Substitutions in a nanobody designed against CbiX

The starting design was a nanobody that sat against a helix, a neighbouring strand and adjoining surface of the cobalamin biosynthesis protein CbiX, from a Planctomycetota bacterium. Every complex was modelled, and every binding outcome was predicted from those models rather than measured. Residues are numbered sequentially along each chain shown.

Target sequence, possibly a single domain of the protein: MLGILLVDHGSRRAEANAQLDDMAARVARLLPPGTPLATAHLDVCAPTIADGIAVLLARGCDELRVLLYFLSDGRHVREDIPGLVRAALAAHPQVRWSMGGALGPDDVLAQLMLARAGITPASSPP

Starting nanobody: QVQLQESGGGLVQAGGSLRVSCAASGRTSGIKKMAWFRQAPGKEREFLAAMLSRRETYYGDSVRGRFTISRDYAKNSVDLQLDGLRPEDTAVYYCAADLLISYGVSESDYLYWGQGTQVTVSS

Here is the predicted structure of the unmutated complex.
């Protein structure tokens, strides 16, 4: 059974951490109903990556897909997150997993930035 | 380590309204989703409504438009407003909670359960 782990950096601000849950609900709406999705924070606060993986494993997931709520490829994306996932799965060698990339750069993200600023994009072909 | 306590059940006439409430205690910081189910005698538990995250709700087909799930911040509870009640709405109403975010409607999607509150709708 496929389980989804949605990861951000984590924050001391509760409002910022709650935004990950809001994003998770939006992701879940695009998935088959009942698809297990856990949220996790890389650092700062619970639930941690290990916490999120534990909940997915307890639900019976044997394949994990890690989604990153990170704008760019940095050390966290390339090293820290994969390292923490491997550590959490050390006792579960039959669980397969993979990880998506960072969100940006991407044309969809650029369009969103303009929309949030109330700027209408110039009419140009793709 | 999560305990759920339902309240607000009772007897009401057909066409009437009732509000049931669910309070969570214990290690509640991990709860990502709360839902309401009901079970009439001899029937399977039926999904009614769920609240996932601060902003997202969804409903079972049989109760859409008549029941409303909401959070009551003064009572720190997740409530279900039951409007336009009919005798066939008579059931035990159960609160459920889970540590995952999903749009599932099955009993197996929820880890924690309350003991239920009886709602009886007279004709």
């Amino acid at each position: 059974m496929l389980g989804i782990l949605l990861v951000d950096h984590g924050s001391r601000r509760a409002e910022a951490n709650a935004q990950l849950d809001d994003m998770a609900a939006r992701v879940a709406r695009l998935l088959p109903p009942g698809t297990p999705l856990a949220t996790a924070h890389l650092d700062v606060c619970a639930p941690t990556i290990a916490d999120g993986i534990a909940v997915l494993l307890a639900r019976g997931c044997d394949e994990l897909r890690v989604l990153l709520y990170f704008l760019s490829d940095g050390r966290h994306v390339r090293e820290d997150i994969p390292g923490l996932v491997r550590a959490a799965l050390a006792a579960h060698p039959q669980v397969r997993w993979s990880m998506g990339g960072a969100l940006g750069p991407d044309d969809v993200l650029a369009q969103l930035m303009l929309a949030r600023a109330g700027i209408t994009p110039a009419s140009s072909p793709p | 380590q999560v305990q759920l306590q339902e309240s607000g059940g009772g007897l009401v006439q057909a066409g009437g309204s009732l509000r049931v409430s669910c309070a969570a205690s214990g290690r509640t910081s991990g709860i990502k989703k709360m839902a309401w189910f009901r079970q009439a005698p001899g029937k399977e538990r039926e999904f009614l409504a769920a609240m996932l995250s601060r902003r997202e709700t969804y409903y079972g087909d049989s109760v859409r438009g008549r029941f409303t799930i909401s959070r009551d911040y003064a009572k720190n509870s997740v409530d279900l407003q039951l409007d336009g009640l009919r005798p066939e709405d008579t059931a035990v109403y159960y609160c459920a909670a889970d540590l995952l975010i999903s749009y599932g409607v099955s009993e197996s999607d929820y880890l924690y359960w309350g003991q239920g509150t009886q709602v009886t709708v007279s004709s």

The nanobody's CDR1 and CDR2 loops met the charged face of the helix. Lys32 formed a salt bridge with target Asp21, Arg54 and Arg55 with target Asp22, and Glu56 with target Arg29. CDR3 made a more hydrophobic contact: Leu100 lay among target Pro36, Leu37, Ala38, Val55 and Arg59, while Ile101 and Tyr103 rested on the helix. Nearby, Asp98 paired with target Arg59. Each trial altered the parent, meaning the best nanobody so far, and was compared with it.

1. The first trial put glutamate in place of both Gly104 and Ser108, CDR3 residues that grazed target Gly34 and Arg59, respectively. The variant was predicted to bind much more weakly, and the parent was kept. No reliable binding arrangement emerged, so contacts could not show whether added negative charge or lost glycine flexibility was responsible.

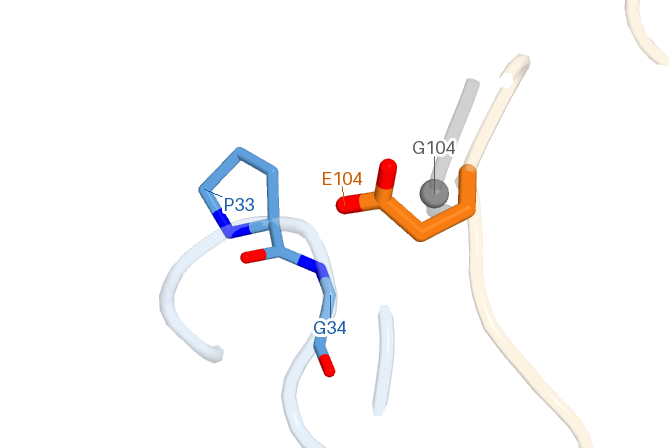
Glutamate (orange) in place of Gly104 (gray), with target Pro33 and Gly34 (blue). In every panel, a dashed line is a polar contact in that particular model; the text counts only contacts that most of the models share.

2. Glycine was tried in place of Ser53 in CDR2, with tyrosine in place of Gly104. The serine had rested on target Asp21 and hydrogen-bonded to Asp22, while the glycine had skimmed target Gly34. The modelled interaction became weaker, and neither substitution was retained. Gly53 scarcely reached target Asp21, and Tyr104 took over the contact with target Gly34 from binder Ser102. Removing a hydroxyl suited to the acidic patch was one plausible cost.

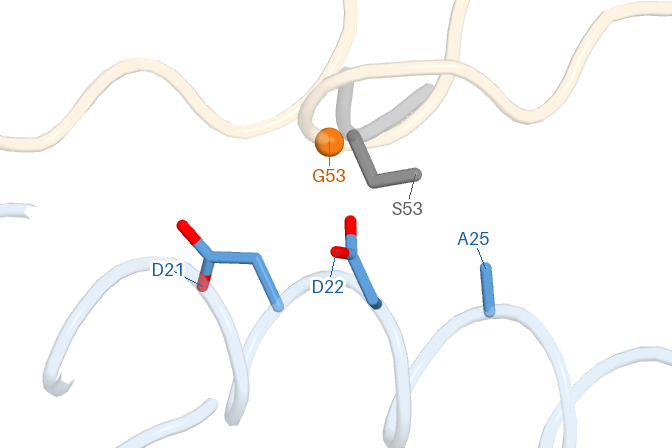
Glycine in place of Ser53, beside target Asp21, Asp22 and Ala25.

3. Arginine in place of Lys32 was combined with lysine in place of Tyr103. Lys32 had paired with target Asp21, and Tyr103 had covered target Ala28 and Arg29 while hydrogen-bonding to the Ala25 backbone. Predicted binding weakened, so the parent stood. Arg32 lost the salt bridge, and Lys103 moved to target Pro33 and the Gly34 backbone. New CDR2 bonds to target Arg26 and Arg29 apparently failed to offset the missing ion pair and aromatic contact.

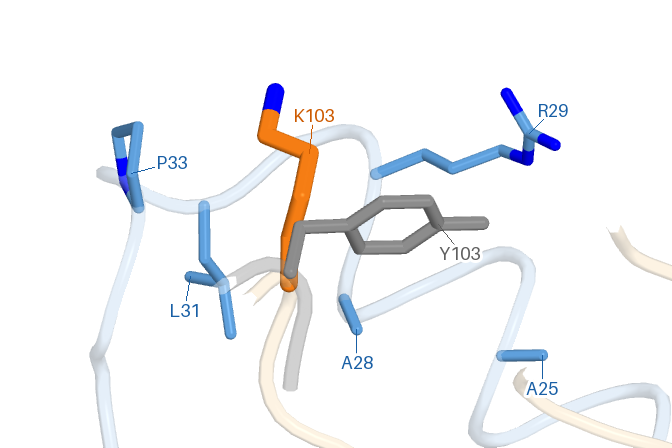
Lysine in place of Tyr103, with target Ala25, Ala28, Arg29, Leu31 and Pro33.

4. This trial set valine in place of Ile101 and lysine in place of Ser108. Ile101 had touched target Asp21, Ala24 and Ala25 and shared a backbone hydrogen bond with Leu37; Ser108 had only brushed target Arg59. Predicted binding was essentially unchanged, and the parent remained. Val101 kept the backbone bond and lay against target Ala24 and Leu37, while Lys108 stayed peripheral. A smaller branched hydrophobic residue thus seemed adequate at position 101.

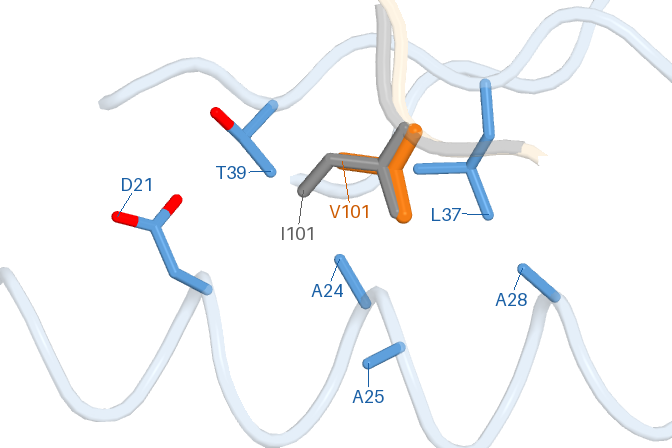
Valine in place of Ile101, near target Asp21, Ala24, Ala25 and Leu37.

5. Threonine was introduced in place of Arg55, a salt-bridge partner of target Asp22, and isoleucine in place of Ser102, which lay against target Gly34. The design was predicted to bind more tightly and became the parent. Thr55 contacted and hydrogen-bonded to target Asp22, and Ile102 spanned target Gly34 and Pro36. Glu56 gained a salt bridge to target Arg26, and Tyr103 exchanged its bond to target Ala25 for a backbone bond to Gly34. Nonpolar contact with the proline and a compact donor beside the aspartate may both have helped.

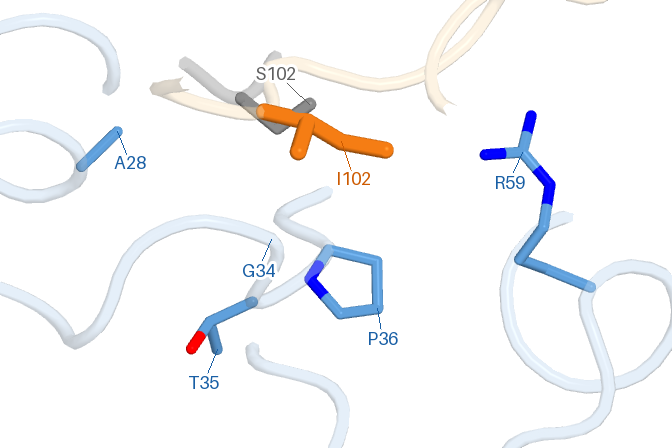
Isoleucine in place of Ser102, alongside target Gly34, Thr35 and Pro36.

6. Serine in place of Thr57 accompanied proline in place of Leu100. Thr57 had just reached target Arg29, whereas Leu100 had nestled among target Ala38, Val55, Leu56 and Arg59. The modelled interaction grew far weaker, and both substitutions were dropped. Ser57 made a backbone hydrogen bond to target Arg29, but Pro100, though touching target Pro36, lost Ala38 and Leu56. Binder Lys32 also lost a hydrogen bond to target Thr39. Proline probably filled the hydrophobic patch poorly and may have constrained the loop.

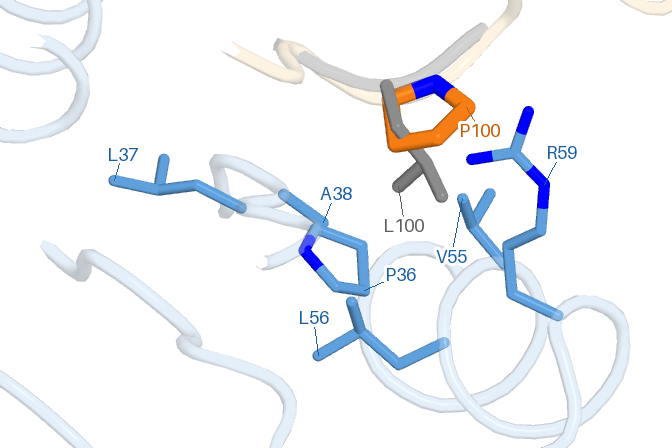
Proline in place of Leu100, among target Pro36, Ala38, Val55, Leu56 and Arg59.

7. Methionine went in place of Lys33 in CDR1, and serine in place of Val105 in CDR3. Neither original residue had touched the target consistently. Tighter binding was predicted, and both substitutions were carried forward. The new residues made no lasting contact either, so the interface did not explain the gain; an effect on loop conformation was possible.

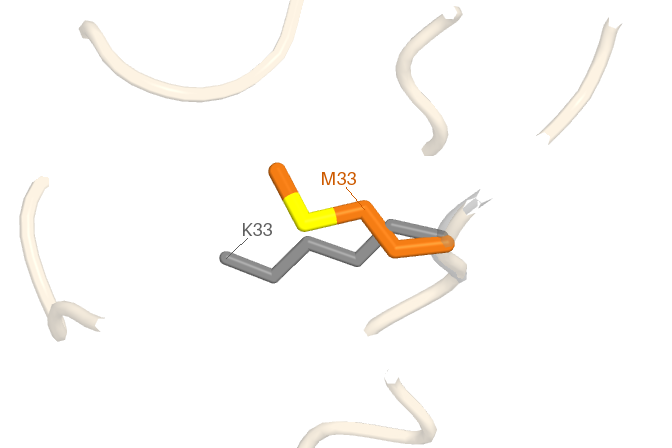
Methionine in place of Lys33, with no target residue near enough to be drawn.

8. Serine was tested in place of Thr55, which hydrogen-bonded to target Asp22, together with glycine in place of Ile102, which covered target Gly34 and Pro36. Predicted binding fell sharply, leaving the parent unchanged. The variant could not be placed on the target with confidence. Glycine may have removed useful nonpolar surface and loosened CDR3, but its effect was not separated from that of the serine.

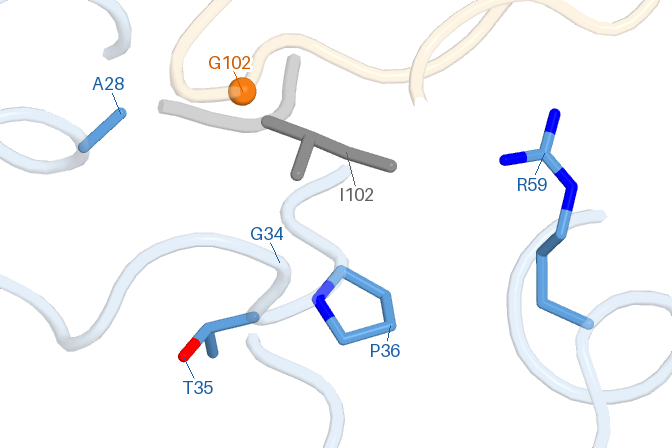
Glycine in place of Ile102, with target Gly34, Thr35 and Pro36.

9. Phenylalanine in place of Glu56 was paired with leucine in place of Tyr103. Glu56 had formed salt bridges with target Arg26 and Arg29; Tyr103 had rested on target Ala28 and Arg29 and bonded to the Gly34 backbone. The variant was predicted to bind far more weakly and was set aside. Phe56 lay on target Ala25 and Arg29 without ion pairing, Leu103 lacked the backbone bond, and binder Ser53 and Arg54 lost packing against the helix. Either substitution could have disturbed how the loops were seated.

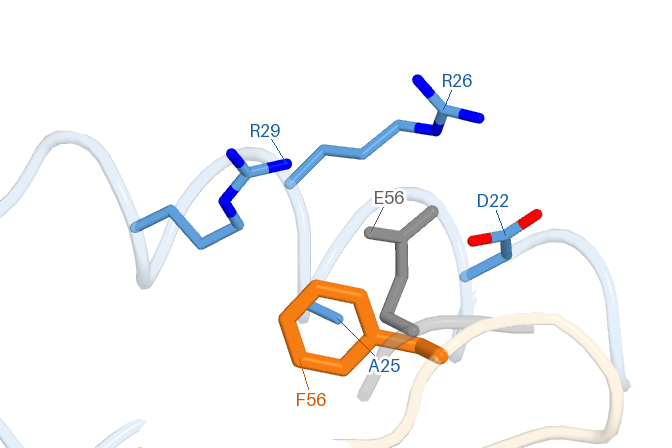
Phenylalanine in place of Glu56, facing target Asp22, Ala25, Arg26 and Arg29.

10. Two starting residues returned: lysine in place of Met33, which had no persistent contact, and arginine in place of Thr55, which hydrogen-bonded to target Asp22. The modelled interaction weakened, and the parent was retained. Arg55 regained its salt bridge to target Asp22, while Lys33 remained off the interface. At least one of Met33 and Thr55 therefore appeared useful, although the contacts did not show why.

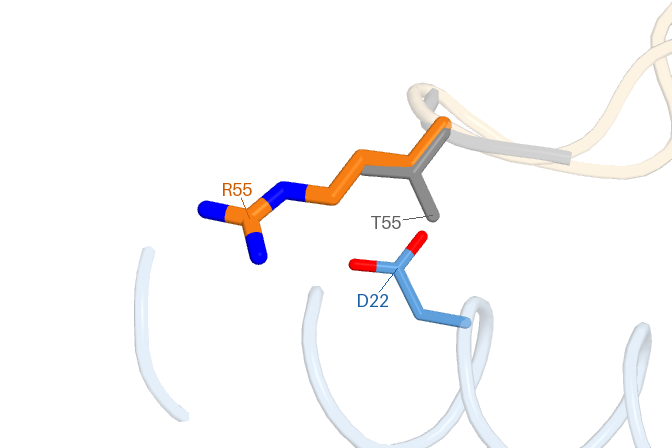
Arginine in place of Thr55, next to target Asp22.

11. Leucine was put in place of both Glu56, the partner of target Arg26 and Arg29, and Tyr103, which lay over target Ala28 and Arg29. Much weaker binding was predicted, and the pair was discarded. Leu56 touched target Ala25 and Arg29; Leu103 kept the backbone bond to target Gly34 but left the helix. Binder Ser53 lost its hold on target Asp21 and Asp22. As in trial 9, changing these positions together seemed to unsettle neighbouring CDR2 contacts.

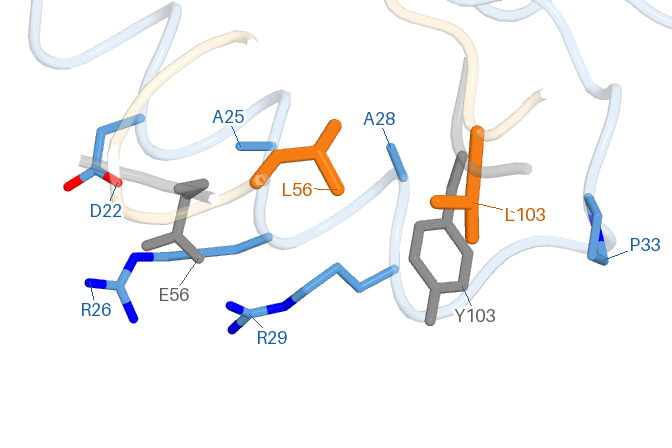
Leucine in place of Glu56 and Tyr103, near target Ala25, Arg26, Ala28 and Arg29.

12. Isoleucine in place of Leu52 came with methionine in place of Leu100. The former leucine had touched target Ala25, and the latter target Leu37, Ala38, Val55, Leu56 and Arg59. The modelled interaction became much weaker, so the parent stood. Both new residues preserved these contacts, and Met100 added target Pro36, yet hydrogen bonds from Lys32 to target Thr39 and from Thr55 to target Asp22 disappeared. Altered side-chain shape may have shifted the nanobody enough to break them.

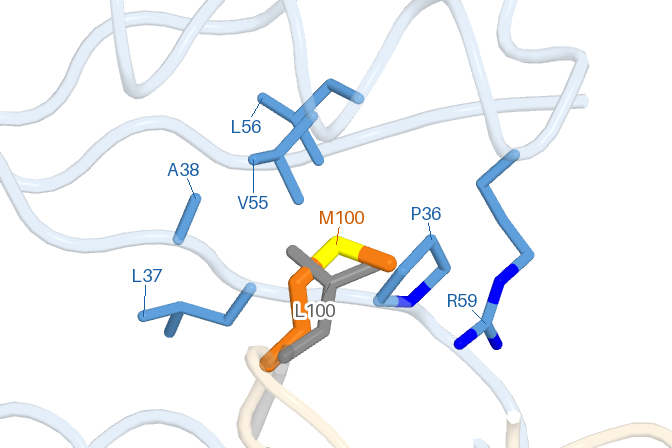
Methionine in place of Leu100, with target Pro36, Leu37, Ala38, Val55, Leu56 and Arg59.

13. Glutamine was introduced in place of Ser53, which sat against target Asp21 and Asp22, and phenylalanine in place of Leu100, which occupied the patch around target Val55. Predicted binding was far weaker, and neither was kept. No dependable pose was obtained. Both replacements were larger, so crowding was a reasonable but unconfirmed explanation.

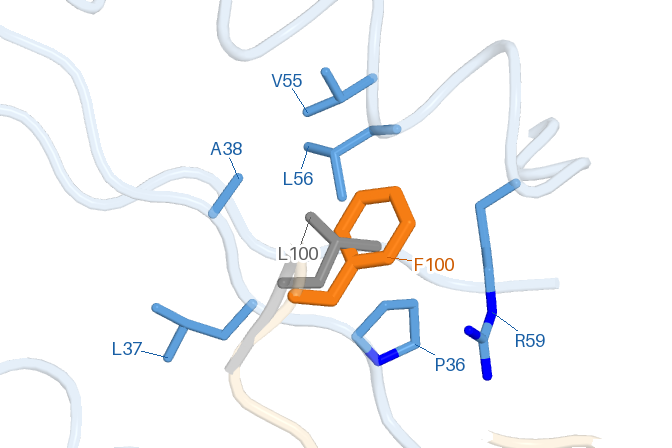
Phenylalanine in place of Leu100, with target Ala38, Val55, Leu56 and Arg59.

14. In CDR3, alanine went in place of Glu107, which had no regular contact, and phenylalanine in place of Asp109, which grazed target Gly34 and Arg59. The modelled interaction grew stronger, making this design the parent. Phe109 settled against target Gly34, while Ala107 made no stable contact. Glycine leaves backbone exposed for a ring to cover, which may have helped, as might the removal of negative charge from the loop.

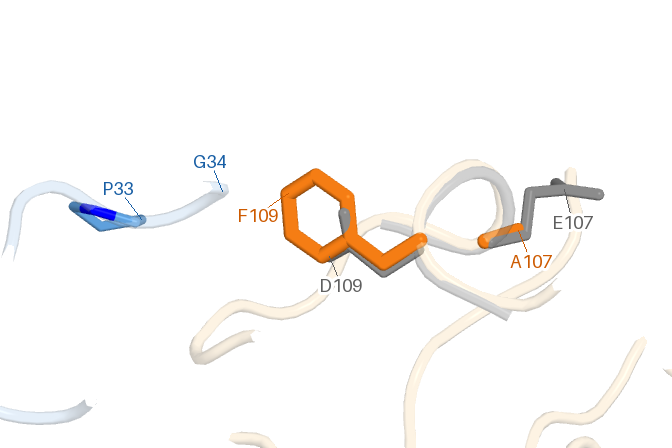
Phenylalanine in place of Asp109 and alanine in place of Glu107, with target Pro33 and Gly34.

15. Valine in place of Glu56 was combined with aspartate in place of Thr57. Glu56 had paired with target Arg26 and Arg29, and Thr57 had made a backbone hydrogen bond to the latter. The variant was predicted to bind about as tightly as the parent, which was kept. Val56 rested on target Ala25 and Arg29, and Asp57 had no consistent partner. The salt bridges thus seemed dispensable, unless the nearby aspartate's charge compensated. This pointed to the loss of Tyr103 in trials 9 and 11, without isolating it.

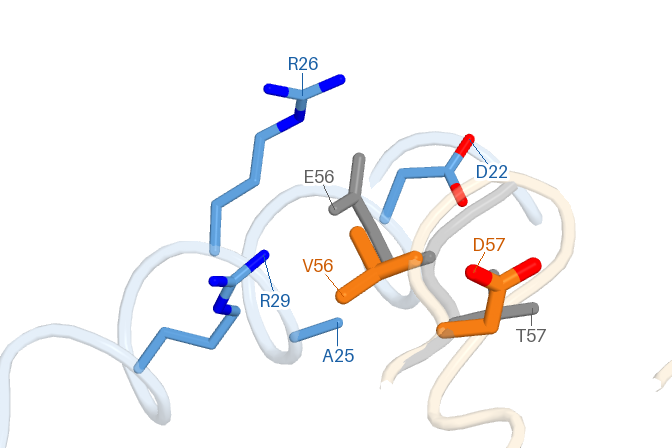
Valine in place of Glu56 and aspartate in place of Thr57, near target Ala25, Arg26 and Arg29.

16. Methionine was tried in place of Leu100, with threonine in place of Ile101. Leu100 had filled the patch around target Val55, and Ile101 had touched target Ala24 and bonded to the Leu37 backbone. Predicted binding weakened greatly, and the parent remained. Both replacements kept these contacts, although binder Leu111 parted from target Arg59. The contacts hardly explained so large a loss; methionine's flexibility or threonine's polarity may have contributed.

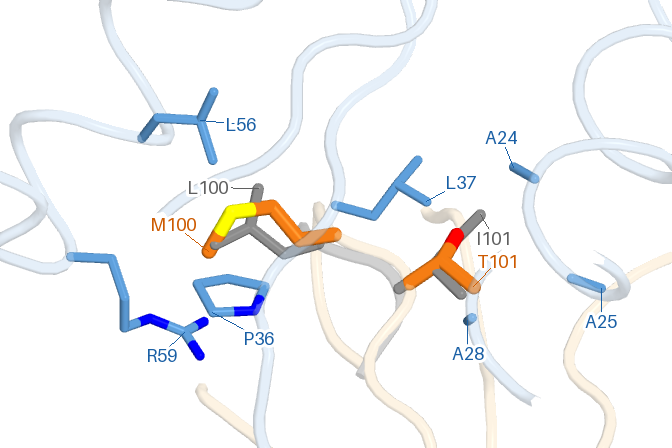
Methionine in place of Leu100 and threonine in place of Ile101, with target Ala24, Pro36, Leu37, Leu56 and Arg59.

The best design overall came from trial 14 and had a confidently modelled interface. It differed from the start by Met33, Thr55, Ile102, Ser105, Ala107 and Phe109, and was predicted to bind much more tightly.

Final nanobody: QVQLQESGGGLVQAGGSLRVSCAASGRTSGIKMMAWFRQAPGKEREFLAAMLSRTETYYGDSVRGRFTISRDYAKNSVDLQLDGLRPEDTAVYYCAADLLIIYGSSASFYLYWGQGTQVTVSS

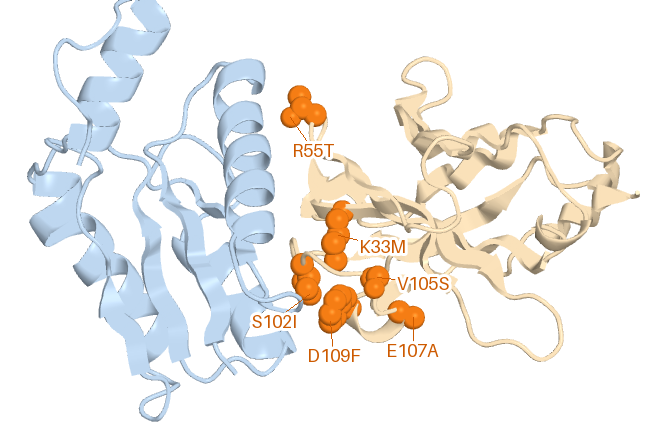
The final complex, with the target pale blue, the nanobody pale orange and side chains that differ from the start as orange spheres.

The predictions favoured a hydrophobic CDR3 of particular shape. They favoured leucine at position 100 against target Ala38, Val55 and Leu56, and isoleucine or valine at 101, with its backbone bonded to target Leu37. The preferred design also had isoleucine at 102 over target Gly34 and Pro36, tyrosine at 103 over target Ala28 and Arg29, and phenylalanine at 109 beside target Gly34. Around target Asp21 and Asp22, the predictions favoured the charges of binder Lys32 and Arg54 together with the small hydroxyl side chains of Ser53 and Thr55. Arg54, like the Asp98 that paired with target Arg59, was never varied. Position 56 accepted glutamate, or valine alongside Asp57, while Met33, Ser105 and Ala107 accompanied gains without steady target contacts.

The predictions disfavoured every variant that replaced binder Lys32, Ser53, Leu100, Tyr103 or Gly104, as well as the one that reduced Ile102 to glycine. Because substitutions always came in pairs, these are changes to avoid provisionally, since their individual costs were not established.